# Nanobody design against a CsgD family regulator

The target is a DNA-binding CsgD family transcriptional regulator from Pseudonocardiaceae, possibly one domain of it.

Target sequence: MTDTYVVLAKRWKRGWELHVEGVGVTQANTLSKAEAVAREYIAFALDLEDENSFEVDVVPQLDAKLAEQVRSARADVRDAERRQREAAAKQREVAKKLGTSGLSGREIAAVLGLTPQRVSQLIGGSARK

Starting nanobody, numbered sequentially along the chain: QVQLVESGGSLVQPGGSLRLSCAASGRTSSIYIIGWFRQAPGKEREFVAAILWRSGITNYADSAKGRFTLSRDNTKNTVYLQMNSLKPDDTAVYYCAALTGYGYYDDPSSYNYWGQGTQVTVSS

Modelled complex:
Amino acid sequence: MTDTYVVLAKRWKRGWELHVEGVGVTQANTLSKAEAVAREYIAFALDLEDENSFEVDVVPQLDAKLAEQVRSARADVRDAERRQREAAAKQREVAKKLGTSGLSGREIAAVLGLTPQRVSQLIGGSARK
Amino acid sequence: QVQLVESGGSLVQPGGSLRLSCAASGRTSSIYIIGWFRQAPGKEREFVAAILWRSGITNYADSAKGRFTLSRDNTKNTVYLQMNSLKPDDTAVYYCAALTGYGYYDDPSSYNYWGQGTQVTVSS
């Protein structure tokens, strides 16, 4: 069983105030340090020897509009990456089918609108000997 | 009870370097943060740098960033403040302090134990 401590990170003039529910308040100068700083603070405040015996969940306090914009931007990046992977897989599958049909690497490149180098990367040199 | 002893303060020319030491003894398991502060004549005590005792995470005042480096020897209860590119404005008595309870690392009122201080003088 692992306890989880929720840490509300509030932006202020000297960096981030870290409010650890049920424990207390500390600070970090950057958000990237917040988890490590909070972990040490919790272990110190509760006299815990093993800093890895609990989980820390840092939640930045952003206004609702900005928080939604961040979430939307991250979702868009994830969707773009997924679609890129799917398109690459589709190109690879079609390139292999064209090769099995007897087309050369240059012919496959012409059909798919790719360079011959790109076609070679897609099929990994698995062309017929 | 925590005892802190600073050493390494000296007279140095502008552009020079010094390394200050802070040796902690006593109930060192009670230490959360070691901080360095300085006080020039006629001025209030000013935050310089702080280091979290266990992790070694550091924080610096704007005046110290890029010139000063705070570190801890994990095999000793000693913290070092390496000061480079020293300026006349760095002339002060430098104190190390231990935060053993709740508080903010850049607030001297949060610190429970203080060393005696070591004089740093930057002059031609």
């Amino acid at each position: 069983m692992t306890d989880t401590y929720v840490v509300l990170a509030k932006r202020w003039k000297r960096g981030w105030e870290l409010h650890v529910e049920g424990v207390g308040v500390t600070q970090a100068n950057t958000l990237s340090k917040a988890e490590a700083v909070a972990r040490e603070y919790i272990a110190f405040a509760l006299d815990l020897e093993d800093e890895n015996s609990f989980e820390v969940d840092v939640v930045p306090q952003l206004d609702a509009k900005l928080a939604e914009q961040v979430r939307s931007a991250r979702a868009d990046v994830r969707d773009a990456e997924r679609r890129q992977r799917e398109a690459a897989a589709k190109q690879r599958e079609v390139a292999k089918k064209l090769g099995t049909s007897g087309l050369s690497g240059r012919e496959i490149a012409a059909v798919l609108g790719l360079t011959p180098q790109r076609v070679s990367q897609l099929i990994g040199g698995s062309a017929r000997k | 009870q925590v005892q802190l002893v600073e050493s390494g303060g000296s007279l140095v020319q502008p552009g020079g370097s010094l390394r200050l030491s802070c040796a902690a003894s006593g109930r060192t398991s009670s230490i959360y943060i070691i901080g360095w502060f300085r006080q020039a004549p006629g001025k209030e005590r000013e935050f310089v740098a702080a280091i979290l005792w266990r992790s070694g995470i550091t924080n610096y005042a704007d005046s110290a960033k890029g010139r000063f480096t705070l570190s801890r020897d994990n095999t000793k209860n000693t913290v070092y403040l390496q000061m480079n590119s020293l300026k006349p404005d760095d002339t002060a008595v430098y104190y190390c302090a231990a935060l053993t309870g709740y508080g903010y690392y850049d607030d001297p009122s949060s610190y429970n134990y203080w060393g005696q201080g070591t004089q740093v003088t930057v002059s031609s």

All structures and binding outcomes here are computed predictions, and none has been measured.

## CDR1 and CDR3 near the target helix

The binder's Ile31, in CDR1, only grazes target Phe44. What does I31V do?

Predicted binding is unchanged, and the starting sequence remains the working design. Valine grazes Phe44 too, so the extra carbon of isoleucine seems to add little.

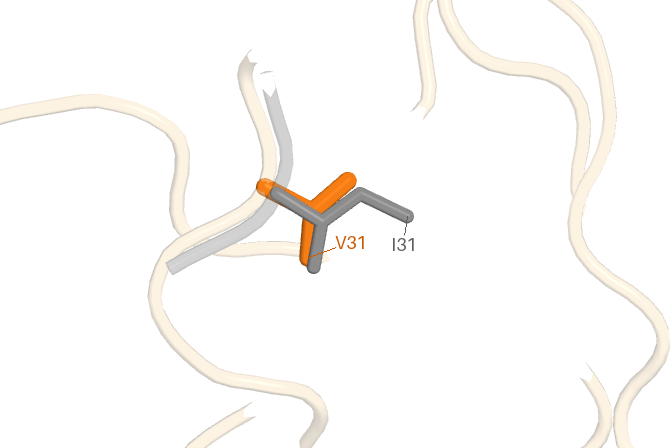
I31V, with no target residue near enough to draw; close-ups show old side chains in gray, new ones in orange and target residues in blue. The close-ups each come from a single predicted structure, whose polar contacts are dashed; the description keeps to bonds found in a majority of the models.

In CDR3, Thr100 brushes target Phe44, while Ser110 makes no lasting contact. How does T100G + S110G fare?

Predicted binding is improved, and this becomes the working design. The glycines leave both contact patterns as they were. Added backbone freedom may help the loop settle, but neither change can be credited alone.

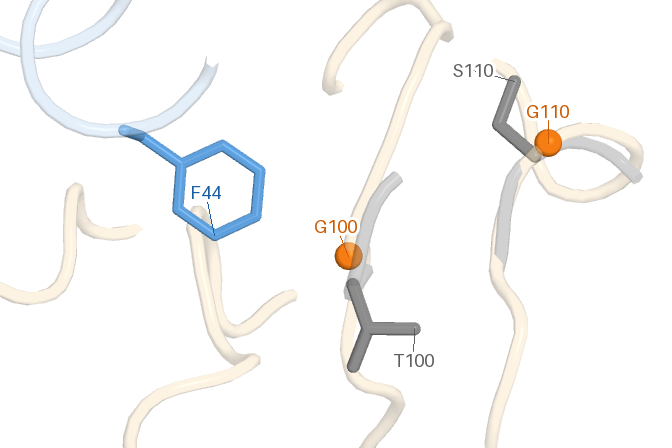
T100G + S110G, with target Phe44.

The binder's Tyr102 lies lightly against target Val25. What follows from Y102G?

The variant is a better predicted binder and is carried forward. Gly102 skims target Val25 and Tyr41, and the binder's Gly103 gains a backbone-to-backbone hydrogen bond with Val25. Binder residues Tyr32 and Arg54 also gain packing against target Thr26 and Ala43, respectively. Removing a bulky, little-used ring probably lets the loops sit closer.

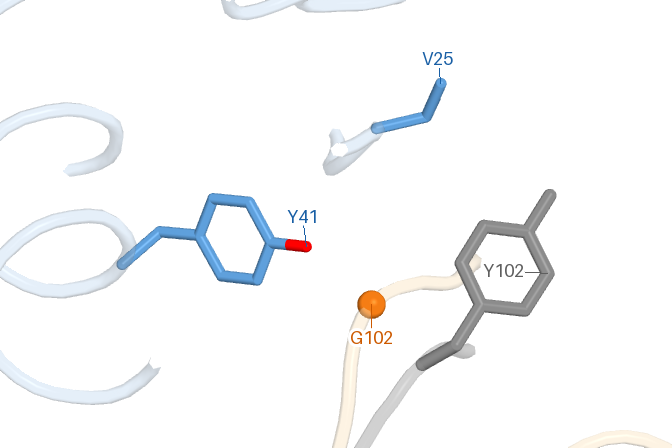
Y102G, with target Val25 and Tyr41.

The binder's Ile31 still just reaches target Phe44. What about I31L?

This variant scores below the working design and is dropped. Leu31 has no steady target contact, and the new packing against target Thr26 and Ala43 disappears. Isoleucine and valine both branch next to the backbone, which may support CDR1 in a way leucine does not.

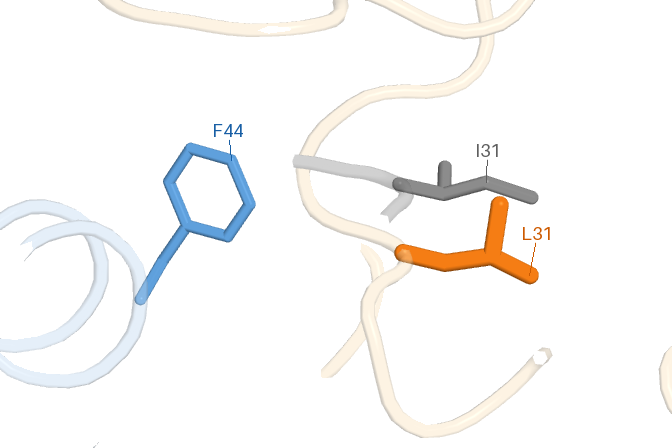
I31L, with target Phe44.

## CDR2 and CDR3 along the target strands

Asn59, in CDR2, hydrogen-bonds to target Asn29. How does the longer amide of N59Q compare?

Predicted binding is reduced, so asparagine stays. Gln59 keeps a hydrogen bond to Asn29 and even packs against it, leaving the decline unexplained by contacts.

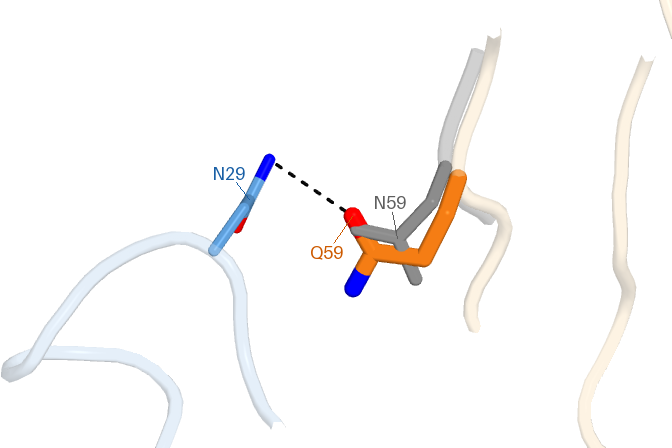
N59Q, with target Asn29.

Tyr104, in CDR3, packs against target Trp12, Glu17 and Gln27 and hydrogen-bonds to Glu17. What is the effect of Y104I?

The variant is far less likely to bind, by the model, and is discarded. Isoleucine still meets Trp12 and Gln27 but loses Glu17, and the backbone hydrogen bond from the binder's Trp53 to target Glu40 also goes. Hydrophobic bulk apparently cannot replace a long, flat ring tipped with a hydroxyl.

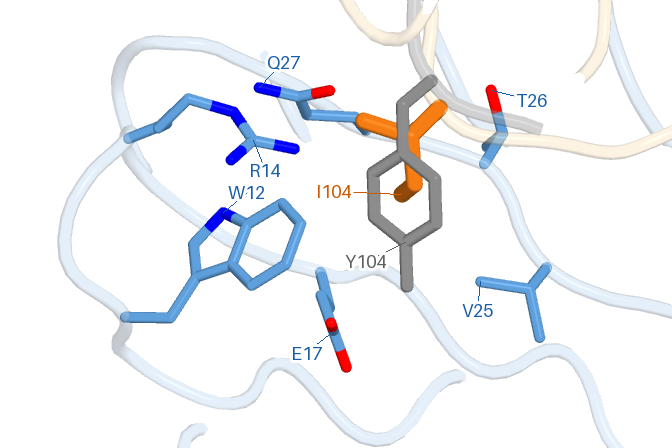
Y104I, with target Trp12, Glu17, Gln27 and their neighbors.

With the binder's Tyr104 spanning those same three target residues, what does Y104P do?

It scores far below the working design, which keeps its tyrosine. Proline retains only a faint contact with target Gln27. It is probably too short to cover this surface, and it has no group to bond with Glu17.

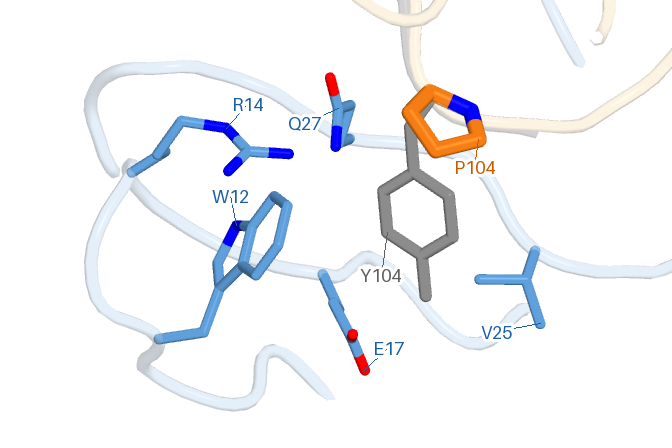
Y104P, with target Trp12, Glu17, Gln27 and their neighbors.

Next door, the binder's Tyr105 rests on target Gln27 and forms a backbone hydrogen bond with it. How does Y105L turn out?

Predicted binding is greatly reduced, and the change is rejected. The model cannot place the nanobody with confidence, so there are no new contacts to read. Leucine could make the same backbone bond, which suggests that the tyrosine side chain itself matters.

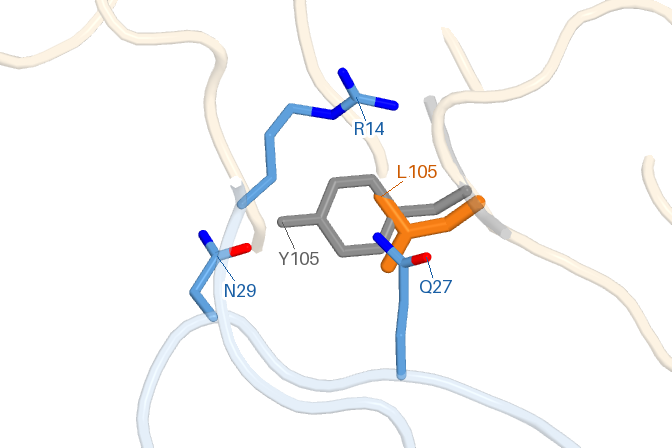
Y105L, with target Arg14, Gln27 and Asn29.

## Between helix and strands

Tyr32, in CDR1, hydrogen-bonds to target Thr26 and packs against Thr26, Glu40, Tyr41 and Phe44. What happens with Y32I?

The result is a much poorer predicted binder, and Tyr32 stays. No reliable binding arrangement emerges. Tyrosine links a target strand to the helix, and isoleucine likely lacks both the reach and the polar tip for that job.

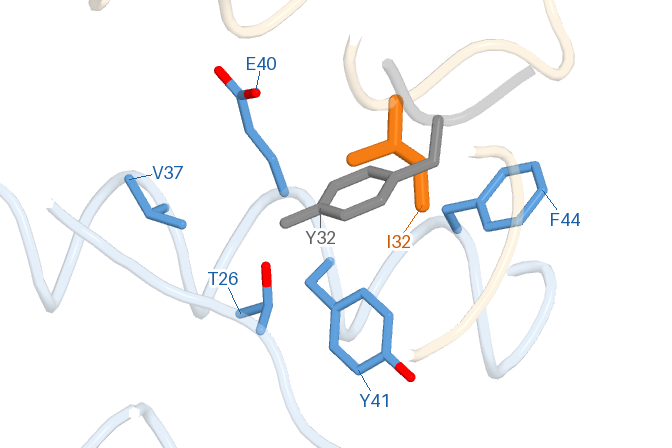
Y32I, with target Thr26, Val37, Glu40, Tyr41 and Phe44.

The binder's Asp106 packs against target Arg14 and forms a salt bridge with it, while Tyr104 covers target Trp12, Glu17 and Gln27. Where does Y104P + D106S land?

It scores far below the working design and is set aside. The model finds no convincing placement. Y104P alone already causes a large predicted loss, so any further cost of removing the negative charge is uncertain.

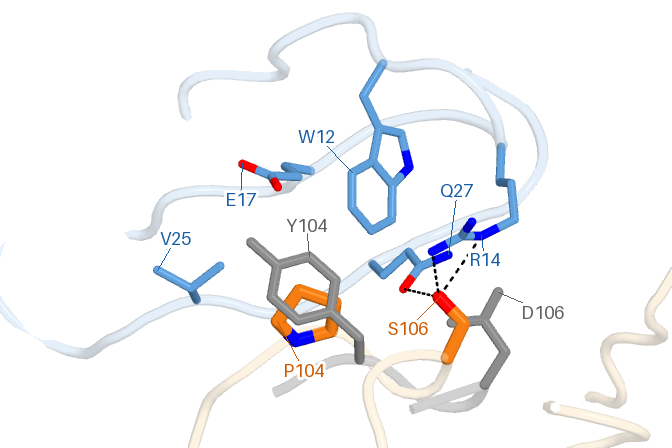
Y104P + D106S, with target Trp12, Arg14, Glu17, Val25 and Gln27.

The binder's Asn59 bonds to target Asn29, and its Gly101 lightly touches target Tyr41 and Phe44. What comes of N59Y + G101P?

The variant is more likely to bind, by the model, and becomes the working design. Tyr59 packs against target Asn29 and hydrogen-bonds to the backbone of target Gln27, while Pro101 packs against Phe44. Elsewhere in the binder, Tyr105 gains packing with target Trp12 and Arg14, and Asp106 with Trp12.

Some contacts go: the binder's Arg54 leaves target Ala43 and Leu48, and Gly103 loses its bond to target Val25. The new packing, perhaps aided by a stiffer CDR3, seems to outweigh this, though the share of each change is unknown.

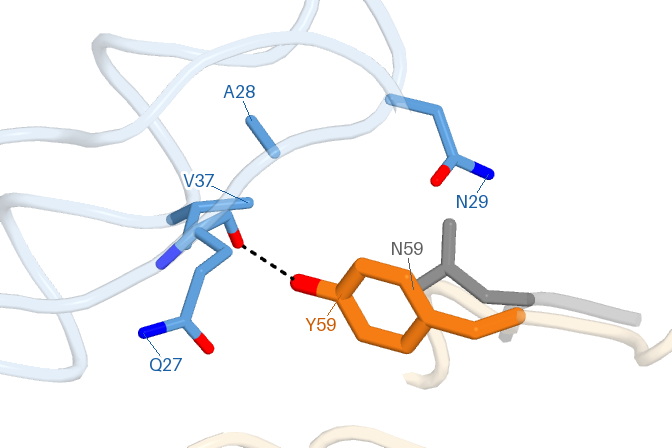
N59Y, with target Gln27, Ala28, Asn29 and Val37.

## Around target Gln27 and Glu40

The binder's Gly103 makes only glancing contact with target Gln27. What does G103S bring?

Predicted binding is reduced, so glycine remains. Serine touches Gln27 just as lightly, and the contacts offer no explanation. The loop may need a backbone shape that glycine adopts more easily.

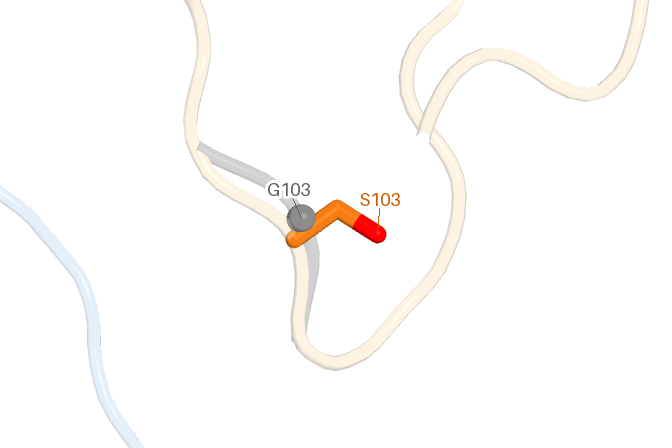
G103S, with no target residue near enough to draw.

The binder's Tyr104 still engages target Trp12, Glu17 and Gln27. How does Y104P fare in the updated working design?

It again gives a far poorer predicted binder and is not kept. Proline hardly reaches Gln27, and the recently gained packing of binder residues Tyr105 and Asp106 is lost. A new backbone hydrogen bond from the binder's Thr58 to target Asn29 does not compensate. Tyr104 appears to help position its neighbors.

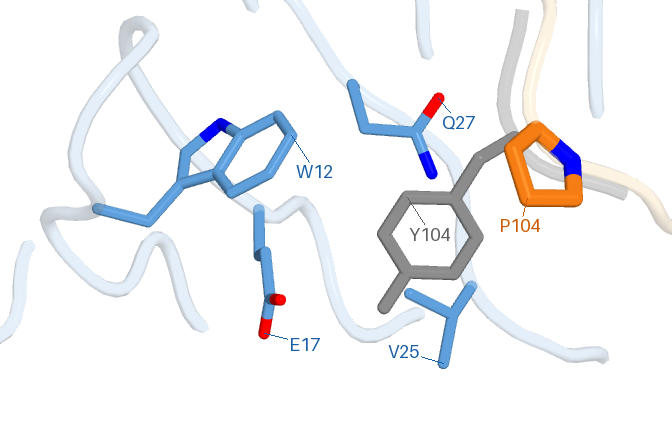
Y104P, with target Trp12, Glu17, Val25 and Gln27.

The binder's Tyr32 bonds to target Thr26 and lies against the helix, while its Tyr104 bonds to target Glu17. What does Y32R + Y104F do?

Predicted binding is sharply reduced, and both tyrosines stay. The model settles on no dependable complex. Arginine replaces a ring with a flexible, charged chain, and phenylalanine lacks the hydroxyl for Glu17. Either or both could be responsible.

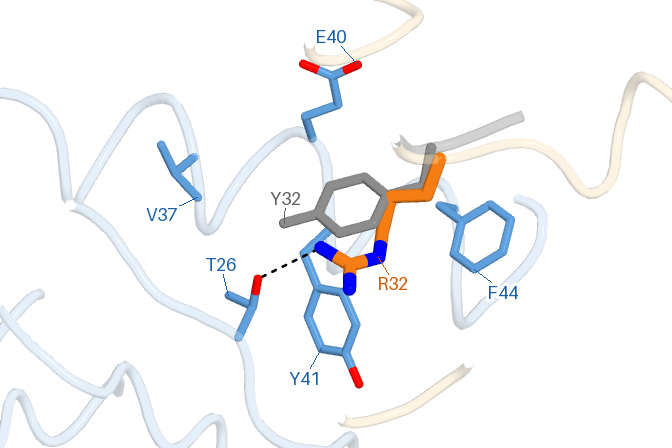
Y32R, with target Thr26, Val37, Glu40, Tyr41 and Phe44.

Trp53, in CDR2, hydrogen-bonds through its backbone to target Glu40, and the binder's Tyr104 holds its usual site at target Trp12, Glu17 and Gln27. What is the outcome of W53N + Y104P?

The pair scores far below the working design and is discarded. Asn53 only skims Glu40, Pro104 only skims Gln27, and binder residues Tyr105 and Asp106 again lose their added packing. Y104P could account for the decline by itself, leaving the effect of W53N unclear.

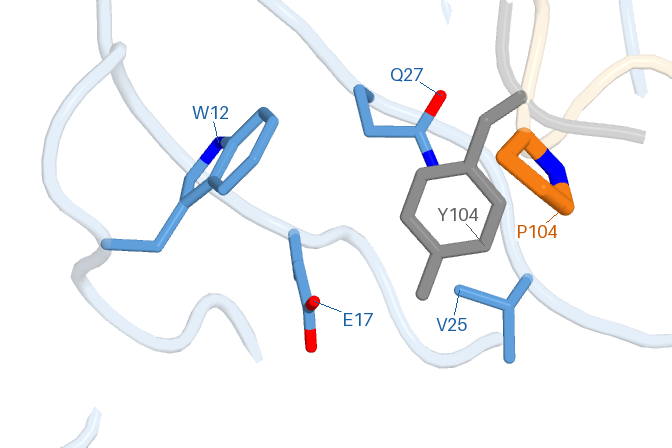
Y104P, with target Trp12, Glu17, Val25 and Gln27.

## The whole interface

The best design carries N59Y + T100G + G101P + Y102G + S110G. It is a far better predicted binder than the start, with a moderately confident modelled interface.

Final sequence: QVQLVESGGSLVQPGGSLRLSCAASGRTSSIYIIGWFRQAPGKEREFVAAILWRSGITYYADSAKGRFTLSRDNTKNTVYLQMNSLKPDDTAVYYCAALGPGGYYDDPSGYNYWGQGTQVTVSS

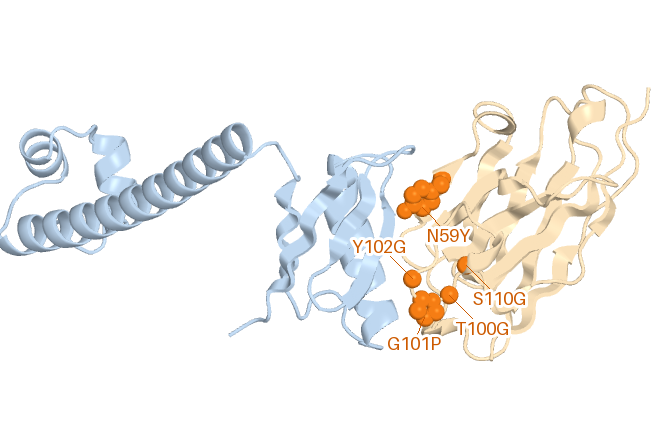
The final complex, with the target in pale blue, the binder in pale orange and side chains that differ from the start as orange spheres.

The predictions favor three binder tyrosines: Tyr32 between target Thr26 and the helix, Tyr104 across target Trp12, Glu17 and Gln27, and Tyr105 against target Trp12, Arg14 and Gln27. Every variant replacing any of them shows a large predicted loss.

Other recurring contacts are less well tested. The binder's acidic Asp106 pairs with target Lys13 and Arg14. In CDR2, residues 53 to 55 hydrogen-bond to target Glu40, Arg54 pairs with target Glu51, and hydrophobic Leu52 and Ile57 cover target Val37.

Around this core, the predictions favor glycine at binder positions 102 and 103, Gly100 with Gly110, and Tyr59 with Pro101. They weigh against leucine at 31, glutamine at 59, serine at 103 and, most strongly, aliphatic replacements for the three tyrosines.